The target was ribose-5-phosphate isomerase from the Parcubacteria group.

Target sequence: MEKIIYLGADHNGWQLKNELQLWLRDEGYKVVDLGPKEFDKSDDYPDYGFKVATAVATNPTNGLGILLCGSGAGMAVAAGKVAGVRAALMHDPKVARSARQDDDINVLALGAGFVDLATAKEVIKAWLETDYLGEARHVRRLDKIRNYEQSHSQ

Starting minibinder sequence: QSKSGRERKRERDQRQYRKFLKADVAQLRGLLDNPGADPDLTEVLFVVLDANLDAARKVGVQSADAEAAIARYRRQHPASYEAIERSRQ

The predicted pose of the binder on its target:
Amino acid sequence: MEKIIYLGADHNGWQLKNELQLWLRDEGYKVVDLGPKEFDKSDDYPDYGFKVATAVATNPTNGLGILLCGSGAGMAVAAGKVAGVRAALMHDPKVARSARQDDDINVLALGAGFVDLATAKEVIKAWLETDYLGEARHVRRLDKIRNYEQSHSQ
Amino acid sequence: QSKSGRERKRERDQRQYRKFLKADVAQLRGLLDNPGADPDLTEVLFVVLDANLDAARKVGVQSADAEAAIARYRRQHPASYEAIERSRQ
């Protein structure tokens, strides 16, 4: 059914976010840009990481997130702190397919310093077009993560 | 008239999607009754709710109280309304 793609970036990822937004809309996806609207060289990636993670966590049915910063690592860390979010830094389409299929990754982090637009499109396409399989062993592993989140939530 | 197996599966998948989407809208609406102190994250919840109401309408899912909550937010926060309108493009 219809997926909703929530986007966020810091100053390092701002231009790539805007280019990807246009491409995703041309591909027919519903895109929600959670910012920043304007370039701000002083911004901090967690502010946008938490916005996108919150959107995905409260929209589990069809919400997916894409987060961009310099390396992508910080965005994966920040988003991953939000319960219900499974965030990963992925620059290889094969990794993105596997992560979606087996681990139900719902937030993709990209490093604008390490991927160009063409590679980012390949990774995102592989990720978006792959369904989570829901095999018993993968469900069991994700349940352990969910249980940990619920037991240690504050 | 009997339906093919593919048609029955499609209908089950659509019913499940509508069920889960209803649950998402209800959860979002409930969170807005007691939002946290951070106005930026509260704005995110309204943006997400509006995007999900748009998706819900396309598949015949209605929520009058969520529509009213969005309308009230727009009146109270005109600048945030632009962000919500962009989510509909």
């Amino acid at each position: 059914m219809e997926k909703i793609i929530y986007l966020g970036a810091d100053h390092n990822g701002w231009q790539l976010k805007n280019e990807l937004q246009l491409w995703l809309r041309d591909e027919g996806y519903k895109v929600v840009d959670l910012g920043p609207k304007e370039f701000d060289k002083s911004d901090d990636y967690p502010d946008y990481g938490f916005k996108v993670a919150t959107a995905v966590a409260t929209n589990p049915t069809n919400g997916l997130g894409i987060l961009l910063c310099g390396s992508g690592a910080g965005m994966a860390v920040a988003a991953g702190k939000v319960a219900g979010v499974r965030a990963a830094l992925m620059h290889d389409p094969k990794v993105a397919r596997s992560a979606r299929q087996d681990d139900d990754i719902n937030v993709l982090a990209l490093g604008a310093g390490f991927v160009d637009l063409a590679t980012a499109k390949e990774v995102i396409k592989a990720w978006l077009e792959t369904d989570y399989l829901g095999e018993a062993r993968h469900v069991r592993r994700l349940d352990k993560i969910r249980n940990y989140e619920q037991s240690h939530s504050q | 008239q009997s339906k093919s197996g593919r048609e029955r599966k499609r209908e089950r998948d659509q019913r499940q999607y509508r069920k889960f989407l209803k649950a998402d809208v209800a959860q979002l609406r409930g969170l807005l009754d007691n939002p946290g102190a951070d106005p930026d994250l509260t704005e995110v919840l309204f943006v997400v709710l509006d995007a999900n109401l748009d998706a819900a309408r396309k598949v015949g899912v209605q929520s009058a109280d969520a529509e009213a909550a969005i309308a009230r937010y727009r009146r109270q926060h005109p600048a945030s309304y632009e962000a919500i309108e962009r989510s509909r493009q």

All structures and outcomes described here were computed predictions, and binding was never measured.

Trial 1 mutated the starting binder from D to Y at position 24 and Q to L at position 27, both in helix 1, and was predicted to bind better. D24 had hydrogen bonded to target N59 and T61. In a shifted pose, Y24 instead packed against and hydrogen bonded to target T58, a pairing suited to its ring and hydroxyl. Position 27 made no lasting contact either way, so Y24 was the likelier contributor. This design became the template.

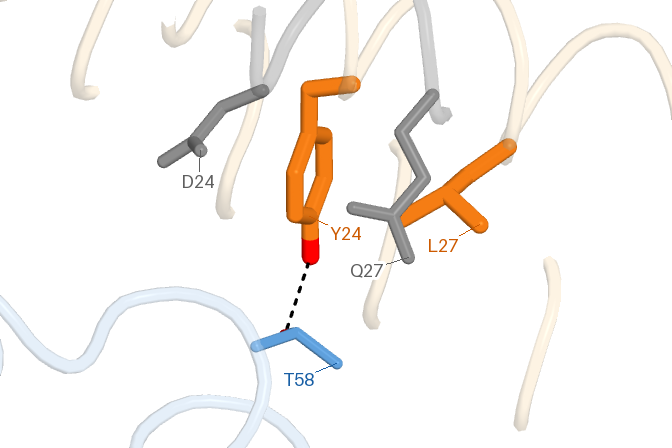
D to Y at position 24 and Q to L at position 27 near target T58, with the old binder overlaid on the new pose, old side chains gray, new ones orange and target residues blue. Here and below, any dashes link polar atoms that lie close in one sampled model; the description keeps to bonds found in a majority of the models.

Trial 2 introduced Y to G at position 24 and D to P at position 40, in helix 2. The pair was predicted to be highly damaging. Binder G24 lost the tyrosine's hold on target T58, and P40 lost the aspartate's packing with target K51. Both residues can also destabilize helices.

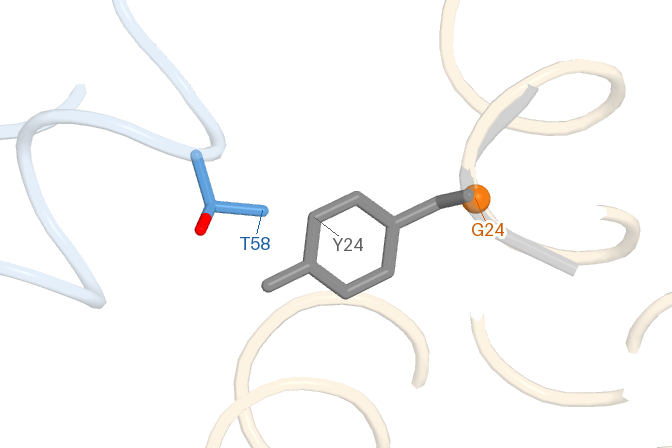
Y to G at position 24, with target T58.

In trial 3, V to A at position 48 and D to L at position 54 gave a binder predicted to bind much worse. It could not be placed reliably on the target. In the template, V48 had rested against target Y6, A55 and N59, and D54 had formed a salt bridge with target K30. Alanine would fill less of that space, and leucine could not pair with the charge.

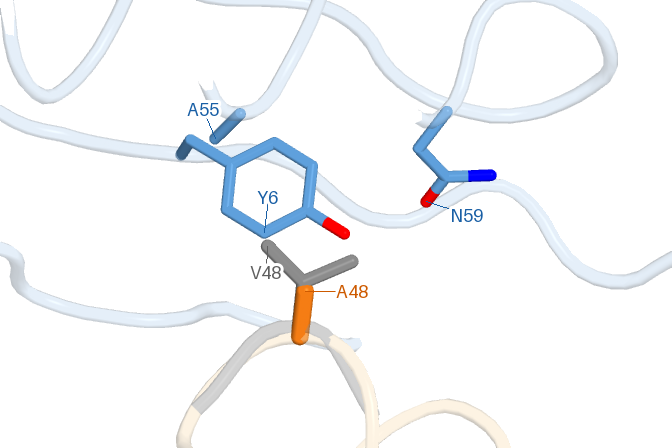
V to A at position 48, overlaid on the template's pose, with target Y6, A55 and N59.

Trial 4 combined E to Q at position 43 with A to N at position 55 and was predicted to be strongly damaging. The salt bridge from binder E43 to target K51 was reduced to a hydrogen bond. Binder A55 had packed against target E2, whereas N55 only grazed E2, I4 and K30. Either the lost charge pair or the looser packing could have been responsible.

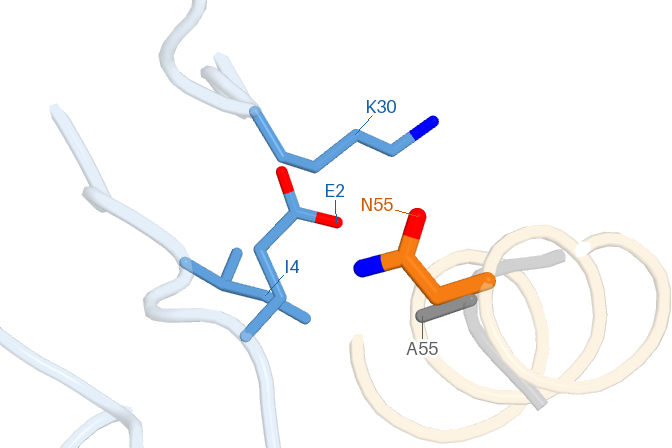
A to N at position 55, with target E2, I4 and K30.

Much worse binding was predicted for trial 5, which made D to S at position 40, V to K at position 44 and Q to E at position 89. No dependable pose emerged. Binder D40 had lain against target K51, and V44 against target K51, T54 and A55, while Q89 had no stable contact. The mutations would remove a negative charge near that lysine and add a positive one, a plausible source of repulsion.

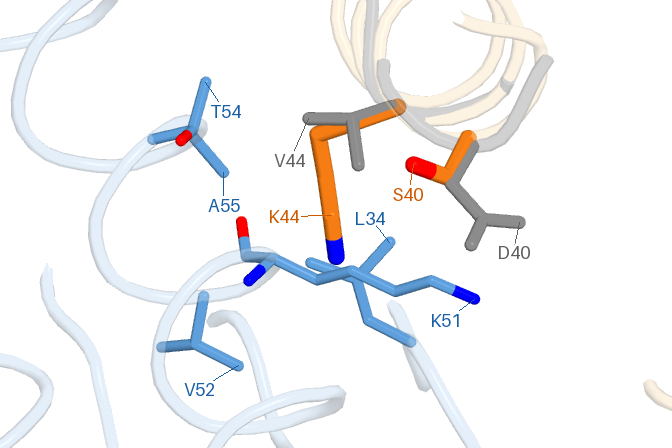
V to K at position 44 and D to S at position 40, overlaid on the template's pose, with target L34, K51, T54 and A55.

Trial 6 altered helix 1 with Q to A at position 16, Y to E at position 17 and F to W at position 20. Together these were predicted to be severely damaging, and the binder's placement became uncertain. Binder Q16 and Y17 had packed against target M1, Y17 had hydrogen bonded to the target's E2 backbone, and F20 had touched target N59. Alanine and glutamate would probably cover the greasy methionine less well.

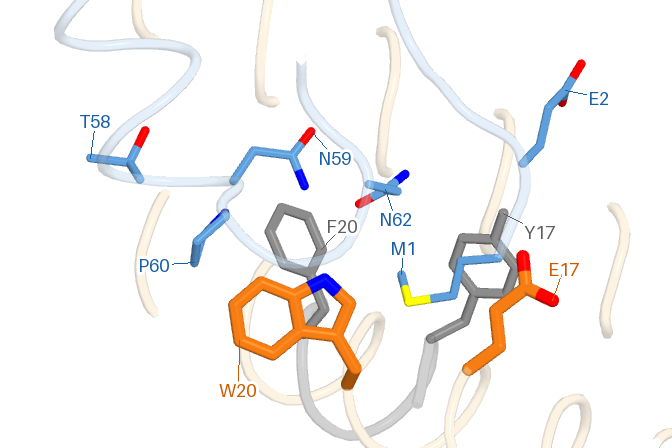
F to W at position 20 and Y to E at position 17, overlaid on the template's pose, with target M1, E2 and N59.

Trial 7 carried E to P at position 43, D to N at position 54 and K to Q at position 58, and was predicted to bind far worse. Its pose was unresolved. The original binder residues had formed salt bridges with target K51, K30 and E2, respectively. Neutral replacements could not preserve these, and proline may also have distorted helix 2.

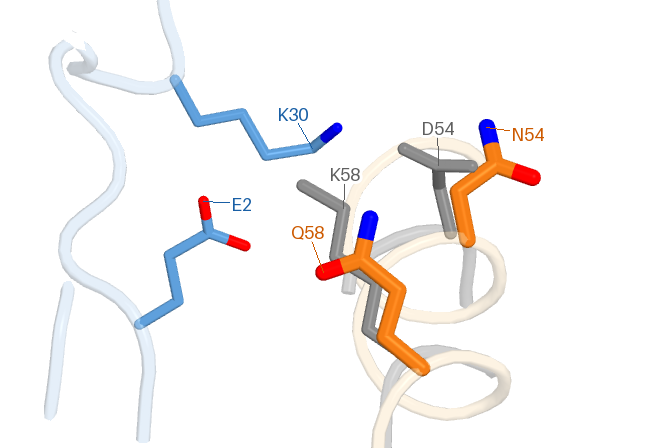
K to Q at position 58 and D to N at position 54, overlaid on the template's pose, with target E2 and K30.

V to F at position 44 and V to Y at position 48, tested in trial 8, were predicted to be very damaging. No reliable complex was obtained. Both binder valines had packed against the target helix around A55, where aromatic rings probably lacked room. Together with trial 3, this suggested a narrow size preference at position 48.

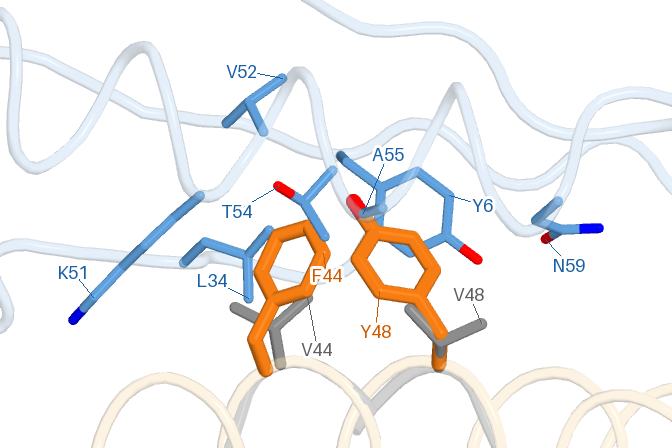
V to Y at position 48 and V to F at position 44, overlaid on the template's pose, with target Y6, K51, T54, A55 and N59.

Trial 9 made D to L at position 13, F to E at position 20 and Y to R at position 24. This variant was predicted to bind much worse and had no well-defined pose. Binder D13 had hydrogen bonded to the backbone of target M1, which a leucine side chain cannot do. The rings that had met target N59 and T58 were also removed, so no single cause could be assigned.

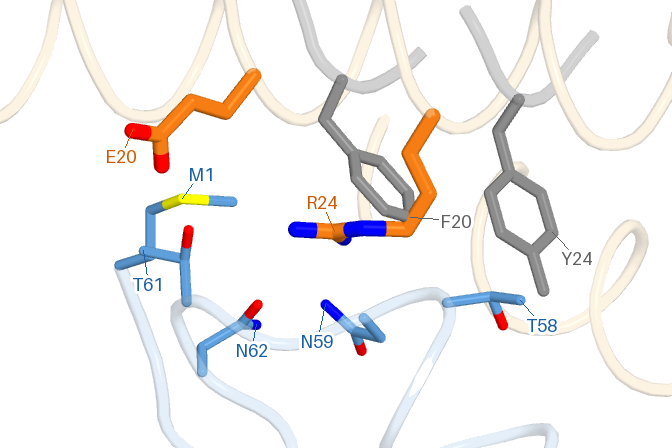
Y to R at position 24 and F to E at position 20, overlaid on the template's pose, with target M1, T58, N59 and T61.

In trial 10, Q to M at position 1 and Y to L at position 24 were predicted to be damaging. Binder position 1 had no persistent target contact before or after. L24 lost the tyrosine's hydrogen bond and only brushed target T58, although binder F20 and L45 now packed there. Hydrophobicity alone appeared insufficient at position 24.

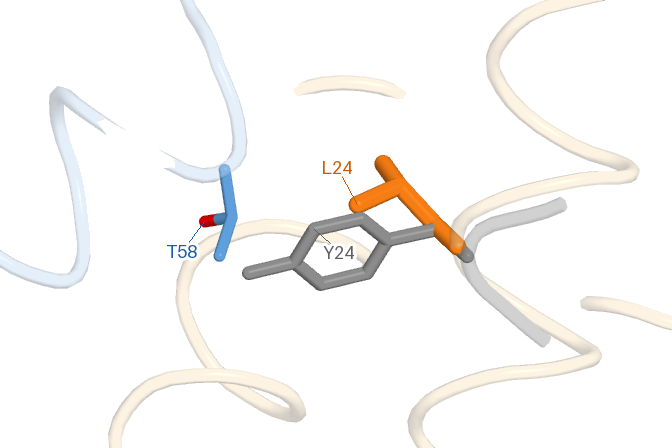
Y to L at position 24, with target T58.

Trial 11 paired E to R at position 11 with A to V at position 55 and was predicted to be advantageous. Neither residue at binder position 11 engaged the target steadily. V55 kept the alanine's packing against target E2 and extended it to K30, probably by meeting the aliphatic stems of these charged side chains. Both mutations entered the template.

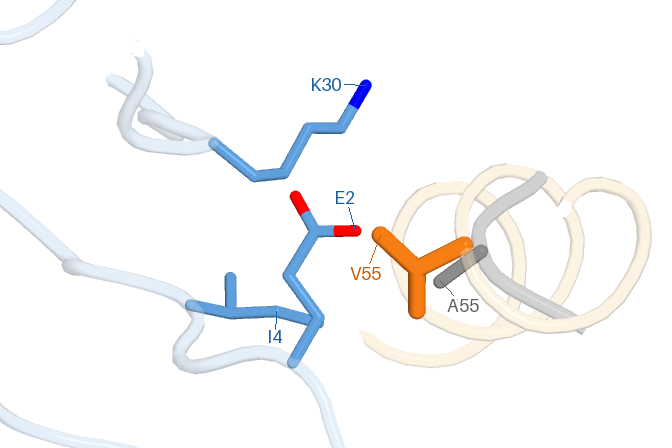
A to V at position 55, with target E2, I4 and K30.

Trial 12 introduced L to R at position 41, V to I at position 47 and V to R at position 48, with far worse binding predicted. The binder's position was left uncertain. Its L41 had only skimmed target T54, and V47 had packed against target V32. R48 was the most suspect, since it would force a long, charged side chain into the valine's site beside target Y6 and A55.

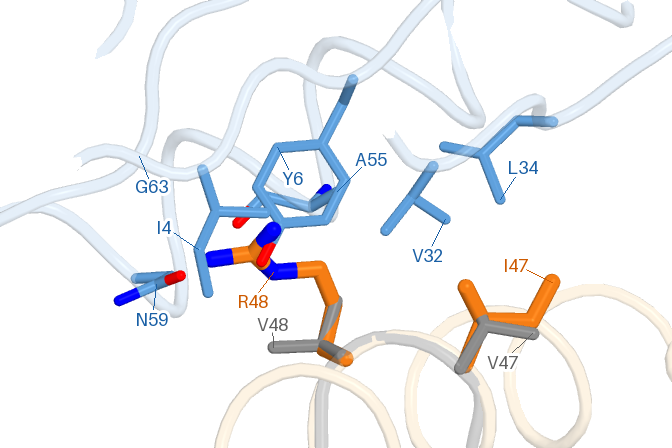
V to R at position 48 and V to I at position 47, overlaid on the template's pose, with target Y6, V32, A55 and N59.

For trial 13, Y to H at position 17 and V to F at position 55 were predicted to be highly damaging. No trustworthy pose was found. The shorter histidine might not reproduce the contacts of binder Y17 with target M1 and the E2 backbone. Phenylalanine might overfill the space that valine had occupied beside target E2 and K30.

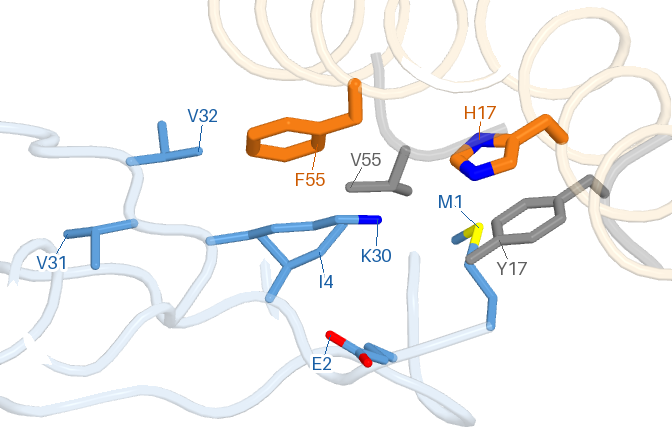
V to F at position 55 and Y to H at position 17, with target M1, E2, I4 and K30.

Trial 14 combined F to D at position 20, A to R at position 23 and V to Q at position 47, and was predicted to bind better. Binder D20 traded the ring's packing on target N59 for a hydrogen bond to T61. R23 reached the backbone of target T58 with a hydrogen bond, where alanine had made no stable contact. Q47 retained the packing on target V32 and added L34, while binder Y24 moved its hydrogen bond from target T58 to N59. Polar groups seemed to suit this target loop, although no mutation was isolated. All three were kept in the template.

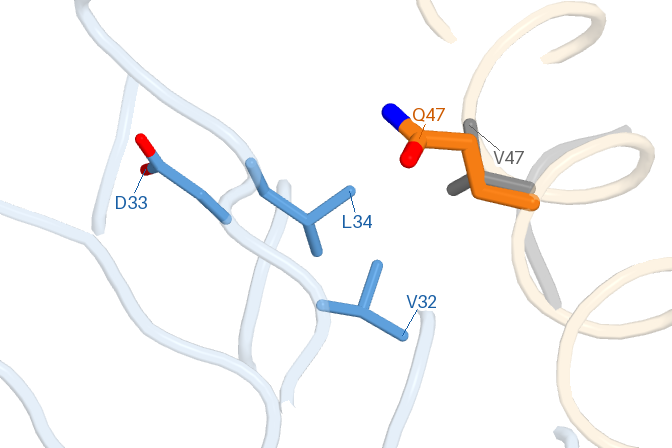
V to Q at position 47, with target V32, D33 and L34.

Trial 15, with L to P at position 45 and K to L at position 58, was predicted to bind much worse. Binder L58 lost the lysine's salt bridge to target E2, and P45 lost the leucine's light contact with target T58. Binder D40 also parted from target K51, possibly because proline disturbed helix 2.

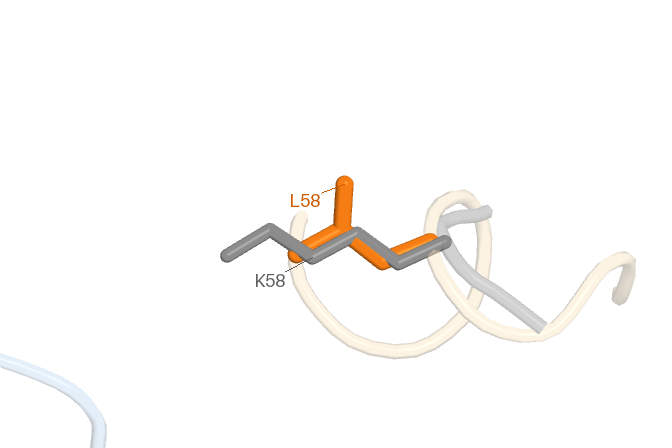
K to L at position 58, with the old binder overlaid on the new pose and no target residue close enough to be drawn.

Trial 16 made Y to D at position 24, L to I at position 45 and V to A at position 55, a set predicted to be damaging. Binder D24 regained its hydrogen bonds to target N59 and T61, and I45 packed against target T58. However, A55 made only glancing contacts where valine had packed against target E2, I4 and K30, and binder D13 and Q16 left target M1. The lost packing apparently outweighed the added hydrogen bonds.

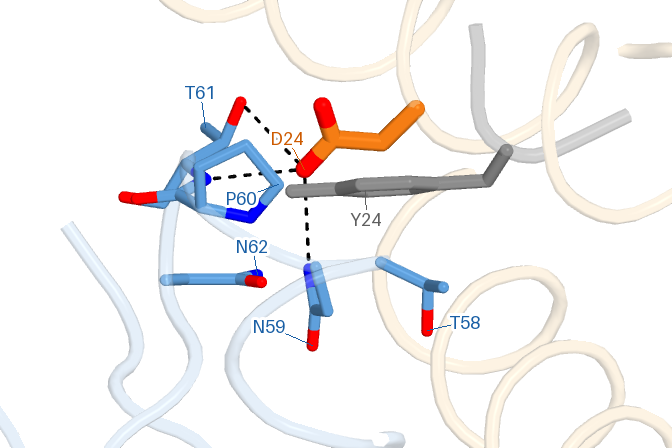
Y to D at position 24, with the old binder overlaid on the new pose and target T58, N59, P60, T61 and N62.

The best design overall came from trial 14 and retained the mutations of trials 1 and 11. It had a confidently modelled interface and was predicted to bind far better than the starting binder.

Final sequence: QSKSGRERKRRRDQRQYRKDLKRYVALLRGLLDNPGADPDLTEVLFQVLDANLDVARKVGVQSADAEAAIARYRRQHPASYEAIERSRQ

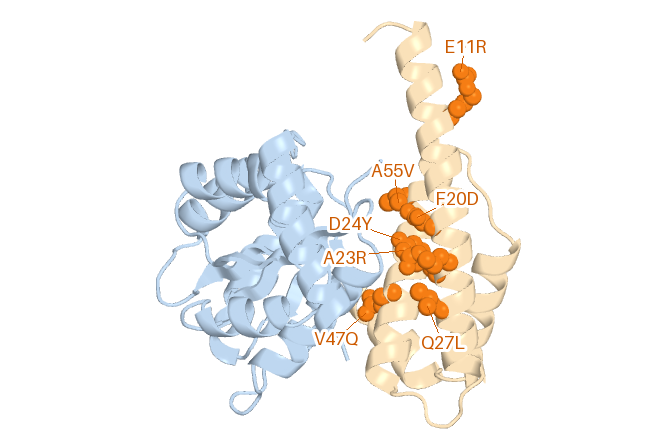
The final complex, with the target pale blue, the binder pale orange and side chains that differ from the start as orange spheres.

Although mutations were always tested in groups, the predictions favored a consistent pattern. On binder helix 2, compact hydrophobic side chains suited the interface: V44 and V48 around target A55, and V55 against target E2, I4 and K30. Complementary charges flanked them, with binder D40 and E43 facing target K51, D54 facing K30, and K58 facing E2. Binder Q47 covered target V32 and L34.

On helix 1, the predictions favored tyrosine at position 24, able both to pack and to hydrogen bond at target T58 and N59. Binder D20 and R23 supplied hydrogen bonds nearby, while D13, Q16 and Y17 held the target's N terminus. They disfavored designs with aromatic or positively charged residues at binder positions 44 and 48, alanine at 48, asparagine or phenylalanine at 55, replacements for Y17 or Y24, neutralized salt bridges, or proline in helix 2.